# Mutations in a Nanobody Against a Perlucin-like Protein

The target was the perlucin-like protein of *Crassostrea virginica*, and the binder was a nanobody; residues are numbered sequentially along each chain shown.

Target sequence: MRTMKTYIAILVGILAIQIAESAQSCKKGWILYDKRCYIFSKSPVPFLDAMSACYDLGAQLLEIRDRFEEKWVDLQCRLRGYTYGVWLGFSDIQTEGQFVSLTDARSVRYANWMAGYPNNLNGAEHCAMYWWSHKGWNDSPCSQKINYACTKPIENNRTC

Starting nanobody sequence: QVKLQESGGGLVQPGGSLRLSCASSVPFSYSILLGWYRQAPGKQRELVAGILGYFIIGYADSVKGRFTISRDDAKNTVFLQMNSLTTEDTAVYYCNAKDFLLRPREEYWGQGTQVTVSS

Folding the sequences together gives this model.
């Protein structure tokens, strides 16, 4: 009776499709965290270079949204031996002291500024970064070379 | 739909100055990254200067202290003032705009303007 061999072949085919879709959640070189794909830079760069690099990858510069993501980002910085940490895609460019996402202009809901930071509120000289050895956010000169991460949502793969 | 048009290139002696202009067919927002890139023969295109909003400005190390980027929103124009030029600055210079808020994302390039620094 061919029915059992047919069912096994169909089930194996369905499983292979599901495995391929899972393997395609993030492209090669990107790592998965909480339904997003991340790529961490190999070299530190100035802030605008980081913004441009993430844009060119179809992604956004990292915006830490909660304490759990921050702990995960901290681990990534430590594992890679970053000197300082990573740039953050937040700025008070439009209104001094009011940091917003540079990707969607929404207000920052989670922040972990180091005590006394941001400390130079008239803006264009300083950009937000996560400083892993100090476990907090700092405003550093935008011309400083600091590593970065790009992130984007996972692709929604559908079987057709 | 956005058009960018460079002007101000040309031939100049070492130590000279040029001012490049990039006019936009539409007003610039503060969420747009405006950039000057250059490409010398046989080399990859490189970012020379960028401005996001009015205050976030960046320069390539090779041009710091010599080049200044600025924008004039009344004229819908971004400028690159190039001083103390050397033969290593010879390249085609391109204006670029990246709009971080536009969906779908779009990037705009000008046609380029030649800068030649020679004796």

All structures and outcomes described here are computed predictions; none was measured in an experiment.

## 1. L33F + G58A

Leu33, in CDR1, packed against the target's helical Leu48. Gly58, in CDR2, came near the same leucine without making firm contact. When L33F + G58A was applied, contact with the target was predicted to weaken, so neither mutation was kept. Phe33 still packed on Leu48, and Ala58 now did too. The contacts therefore do not explain the result, though the larger ring may have fitted less well than leucine.

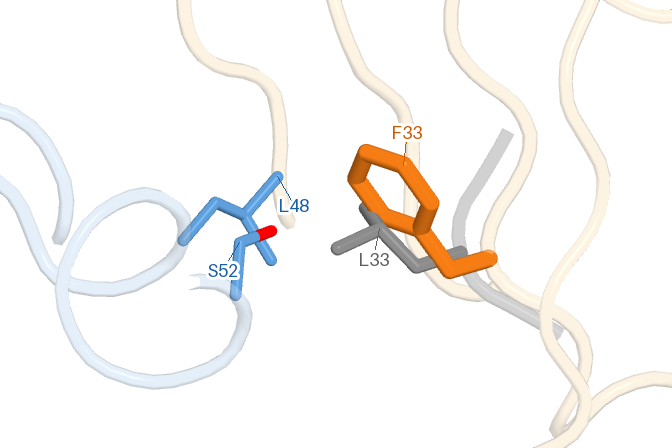
Close-up of L33F near target Leu48 and Ser52, with the old side chain gray, the new one orange and the target's residues blue. The close-ups each come from a single predicted structure, whose polar contacts are dashed; the text follows the consensus of the predictions, so the two can differ.

## 2. I56V + D99Y

Ile56, in CDR2, sat in a nonpolar pocket of the target formed by Phe47, Leu48, Ile93, Cys127 and Cys142. Asp99, in CDR3, lay near the target's Tyr55 with little contact. With I56V + D99Y in place, predicted binding fell sharply, and the starting design remained the best design so far. No reliable interface was modelled for the candidate. Valine fills less space than isoleucine, while tyrosine adds bulk at position 99; the two effects cannot be separated.

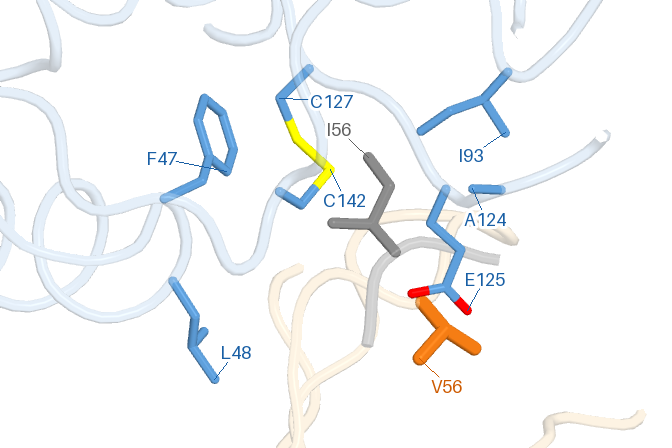
Close-up of I56V with target residues Phe47, Leu48, Ile93, Ala124, Glu125, Cys127 and Cys142.

## 3. L33V + I57L

This candidate returned to Leu33 and its packing on the target's Leu48. It also changed Ile57, a CDR2 residue at the margin of that contact. Between L33V + I57L and the best design so far, predicted binding gave a large advantage to the latter, and both mutations were dropped. The model again gave no dependable pose. Valine's shorter side chain may have reached Leu48 less well, but the part played by I57L is unknown.

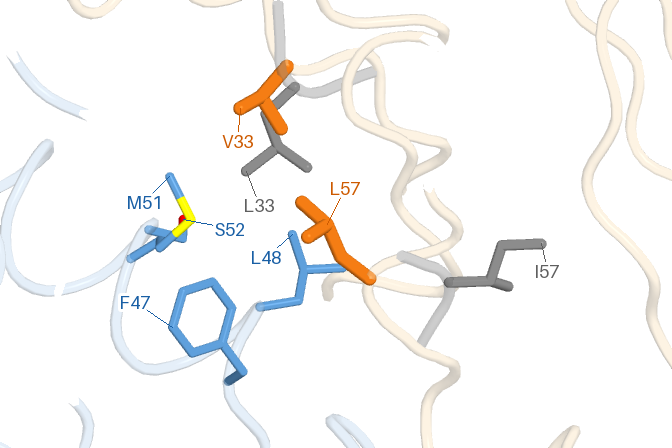
Close-up of L33V and I57L with target residues Phe47, Leu48, Met51 and Ser52.

## 4. F55R + G58Q

Phe55, in CDR2, lay close to the target's Ile93, Ala124 and Glu125 but made no substantial contact. Gly58 only approached Leu48. When F55R + G58Q was applied, contact with the target was predicted to strengthen, and both mutations were carried forward. Arg55 formed salt bridges with Asp92, Glu96 and Glu125, and its side chain hydrogen-bonded to the backbone of Asp92. Gln58 packed on Pro46 and Leu48 and hydrogen-bonded to Asp49. A positive charge plausibly suits this acidic patch, although the pair was not separated.

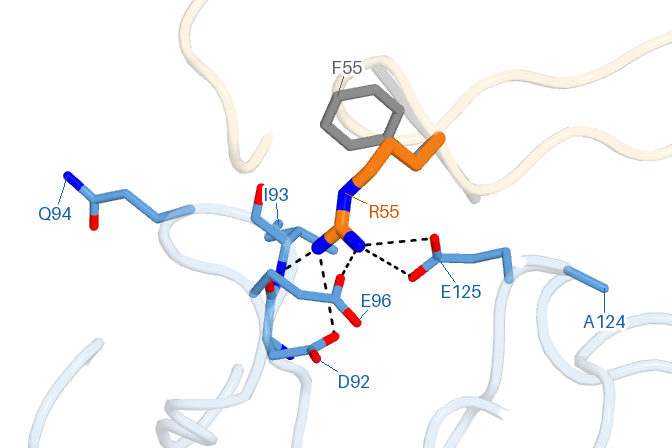
Close-up of F55R with target residues Asp92, Ile93, Gln94, Glu96, Ala124 and Glu125.

## 5. L33Y + I51L

Leu33 still packed on the target's Leu48, and Ile51, in CDR2, sat at the edge of the same residue. With L33Y + I51L in place, predicted binding dropped by a large margin, and neither mutation was retained. The candidate had no trustworthy modelled interface. Tyrosine brings both bulk and a polar hydroxyl to a nonpolar contact, a possible reason for the loss, but I51L may have contributed.

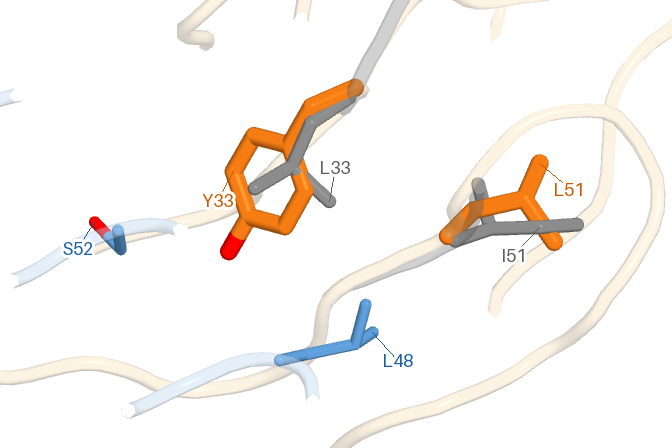
Close-up of L33Y and I51L, laid onto the earlier design's pose, with target residues Leu48 and Ser52.

## 6. R55Y

Arg55 held the salt bridges to the target's Asp92, Glu96 and Glu125 described above. This candidate replaced it alone. R55Y against the best design so far was a predicted tie in binding, and Arg55 stayed. Tyr55 only skirted Ile93 and Glu125, and every salt bridge at the position was gone. Those charge contacts may therefore have contributed little net benefit, perhaps because charged groups must give up water to pair.

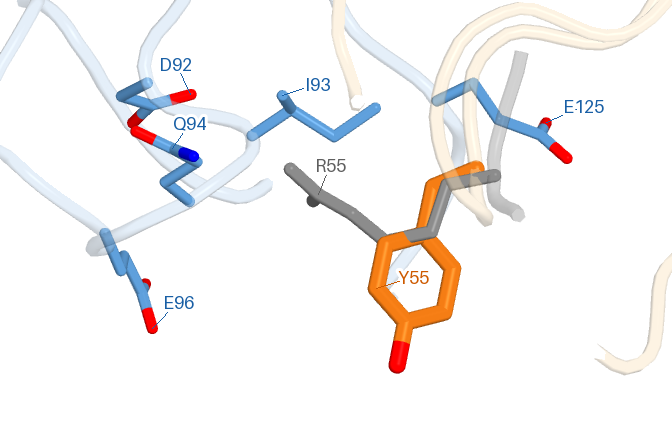
Close-up of R55Y with target residues Asp92, Ile93, Gln94, Glu96 and Glu125.

## 7. S31G

Ser31, in CDR1, lay near the target's Ile93 but made little contact. When S31G was applied, contact with the target was predicted to persist essentially unchanged, and Ser31 was kept. Gly31 occupied the same marginal place. The serine side chain was doing little here, so its removal would be expected to cost little.

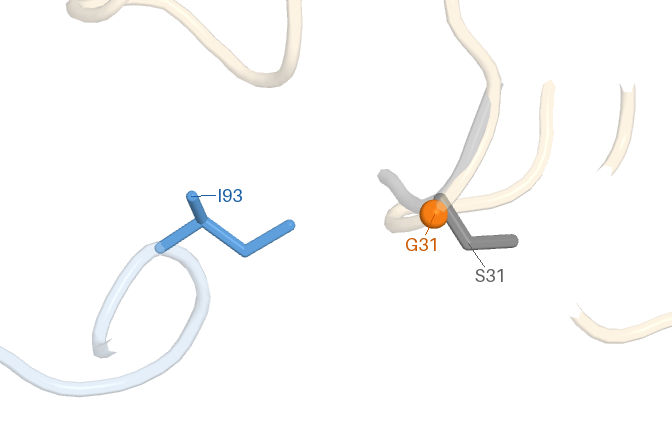
Close-up of S31G with target residue Ile93.

## 8. R55Q

Arg55, with its salt bridges to the target's three acidic residues, was again the only residue changed. With R55Q in place, predicted binding stayed about level, and Arg55 was retained. Gln55 packed on Ile93 and Glu125, and its side chain hydrogen-bonded to the backbone of Ile93. Polar contact seemingly made up for the lost charge pairing.

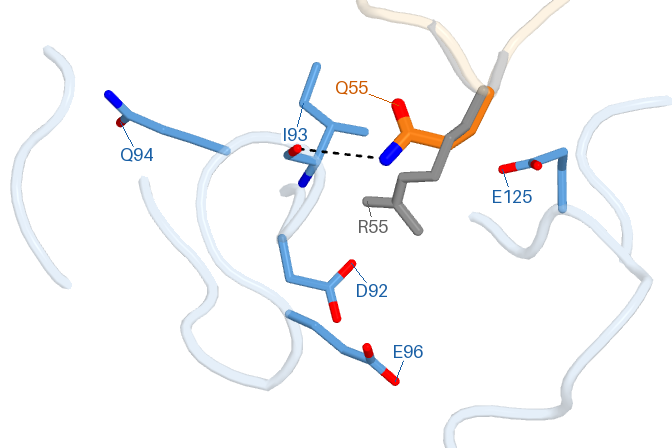
Close-up of R55Q with target residues Asp92, Ile93, Gln94, Glu96 and Glu125.

## 9. L101Y + R105S

Leu101, in CDR3, packed on the target's Thr103, Asp104 and Ala105. Arg105, also in CDR3, packed on Tyr55 and Gly58, and its side chain hydrogen-bonded to the backbone of Tyr55 and Ala59. Set against the best design so far, L101Y + R105S was at a large predicted disadvantage in binding, and both mutations were discarded. No convincing pose emerged. Serine is too short to replace arginine's reach, but the larger Tyr101 could equally be at fault.

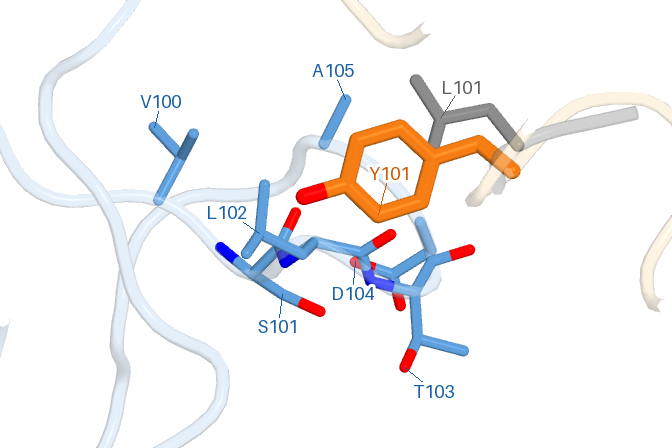
Close-up of L101Y, laid onto the earlier design's pose, with target residues Val100, Ser101, Leu102, Thr103, Asp104 and Ala105.

## 10. R55K + E107I

Arg55 kept its acidic partners, while Glu107, in CDR3, packed on the target's Tyr55 with its negative charge close to Asp56. When R55K + E107I was applied, contact with the target was predicted to strengthen, and both mutations were carried forward. Lys55 kept the salt bridge with Asp92 and the side-chain hydrogen bond to that residue's backbone, but lost those with Glu96 and Glu125. Ile107 still packed on Tyr55. Removing the repulsion between like charges is a plausible cause, though the mutations were not tested apart.

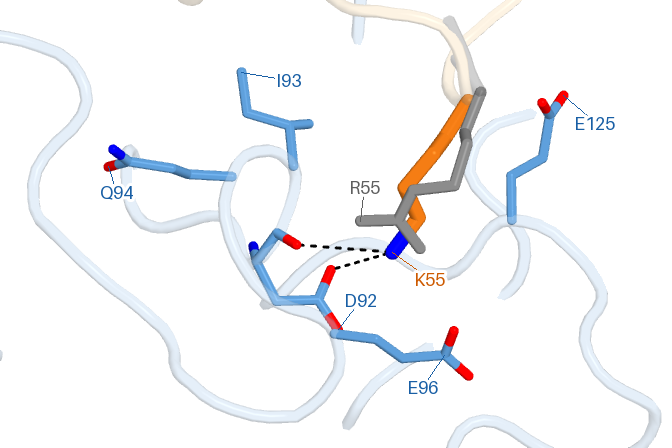
Close-up of R55K with target residues Asp92, Ile93, Gln94, Glu96 and Glu125.

## 11. S31W + Q58N

Ser31's side chain now hydrogen-bonded to the backbone of the target's Leu102. Gln58 packed on Pro46 and Leu48 and hydrogen-bonded to Asp49. With S31W + Q58N in place, predicted binding fell, and neither mutation was kept. Trp31 packed on Ile93, Gln94, Val100, Leu102 and Ala105, while Asn58 preserved all of Gln58's contacts. The wider contact does not explain the decline; tryptophan's bulk may have carried a cost that a contact list does not show.

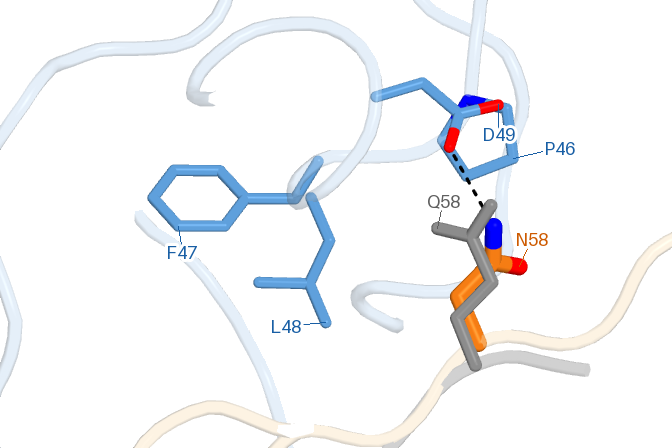
Close-up of Q58N with target residues Pro46, Phe47, Leu48 and Asp49.

## 12. L52W + F100I

Leu52, in CDR2, packed on the target's Leu48, Ile93 and Leu102. Phe100, in CDR3, packed on Met51 and Tyr55. Between L52W + F100I and the best design so far, the latter held a large advantage in predicted binding, and the candidate was set aside. Its interface could not be modelled with confidence. One mutation added bulk and the other removed an aromatic ring, so either might have upset the fit.

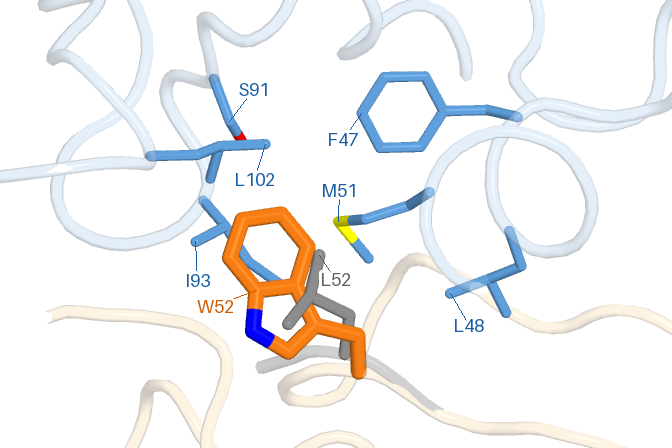
Close-up of L52W with target residues Phe47, Leu48, Met51, Ser91, Ile93 and Leu102.

## 13. F100L + I107V

Phe100 packed on the target's Met51 and Tyr55, and Ile107 packed on Tyr55 as well. When F100L + I107V was applied, contact with the target was predicted to weaken, and both original residues stayed. Leu100 and Val107 touched the same target residues, but hydrogen bonds from Ser31 and Arg103 elsewhere disappeared. Both new side chains are smaller, which may have loosened the packing.

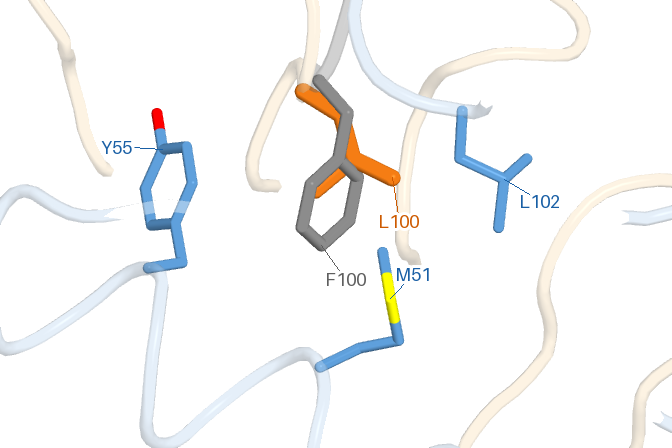
Close-up of F100L with target residues Met51, Tyr55 and Leu102.

## 14. Y30F

Tyr30, in CDR1, packed on the target's Ile93 and Gln94. With Y30F in place, predicted binding rose, and the mutation was carried forward. Phe30 kept both contacts and added Val100 and Ala105, while neighboring Ser31 now packed on Leu102. Losing the polar hydroxyl probably suited these largely nonpolar surroundings.

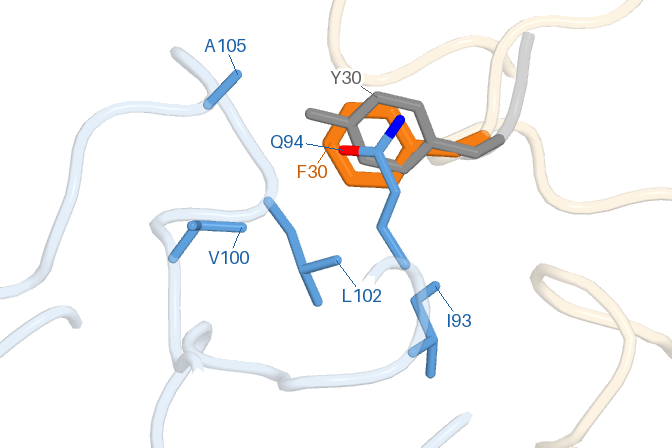
Close-up of Y30F with target residues Ile93, Gln94, Val100, Leu102 and Ala105.

## 15. S31E

Ser31 packed on the target's Leu102, and its side chain hydrogen-bonded to that residue's backbone. S31E against the best design so far was a lopsided comparison in predicted binding, with a large advantage to the latter, so Ser31 stayed. Glu31 packed only on Ala105, and Phe30 lost Val100 and Ala105. A larger, charged side chain is likely a poor match for this mostly nonpolar patch.

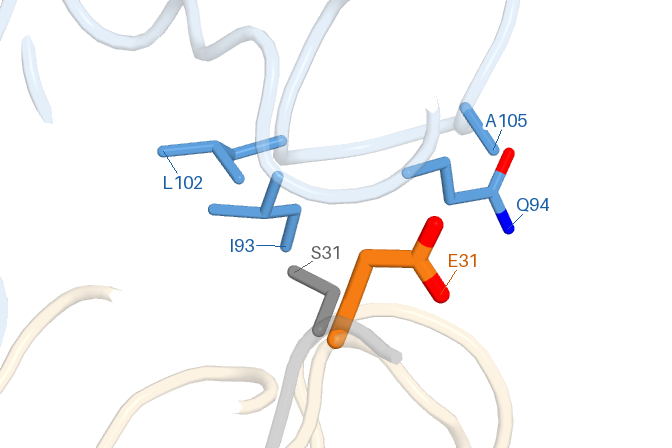
Close-up of S31E with target residues Ile93, Gln94, Leu102 and Ala105.

## The final design

The best design overall was the one reached with Y30F. It carries Y30F, F55K, G58Q and E107I relative to the start, and its predicted binding was far better.

Final nanobody sequence: QVKLQESGGGLVQPGGSLRLSCASSVPFSFSILLGWYRQAPGKQRELVAGILGYKIIQYADSVKGRFTISRDDAKNTVFLQMNSLTTEDTAVYYCNAKDFLLRPREIYWGQGTQVTVSS

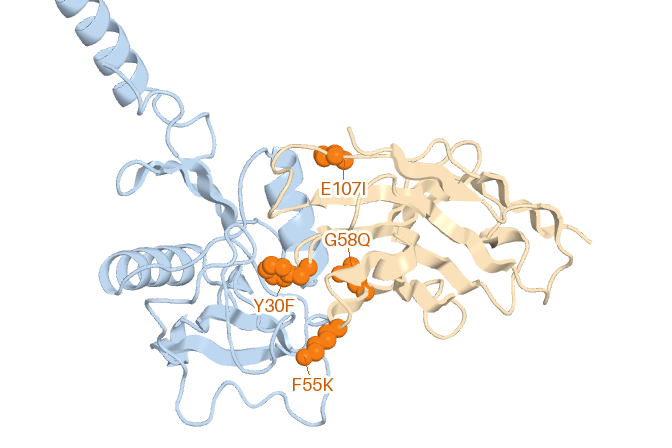
The whole final complex, with the target pale blue, the binder pale orange and the side chains that differ from the start shown as orange spheres.

## What this target wants from a binder

The predictions favor a nonpolar core built from CDR1 and CDR2. Leu33, Leu52 and Ile56 meet Leu48 and its neighbors, and every replacement tried there ranked lower, though always alongside a second mutation. Phenylalanine is favored at position 30, where the change was tested alone. Position 31 should stay small: glycine was tolerated, glutamate was strongly disfavored, and tryptophan did poorly in a pair.

In CDR3, Phe100 and Ile107 serve the target's Tyr55, and smaller replacements fared worse in combination. A nonpolar residue at 107 also avoids placing negative charge beside Asp56. Leu101 and Arg105 are best left alone, although their separate roles are unresolved.

At position 55, near Asp92, Glu96 and Glu125, arginine, tyrosine and glutamine ranked alike, so charge pairing there looks optional; lysine's own share is unproven. Gln58 offers both packing and a hydrogen bond to Asp49, but its benefit was never isolated. Above all, the predictions advise against judging a mutation by its contact count, since Trp31 touched more of the target and its candidate still ranked lower.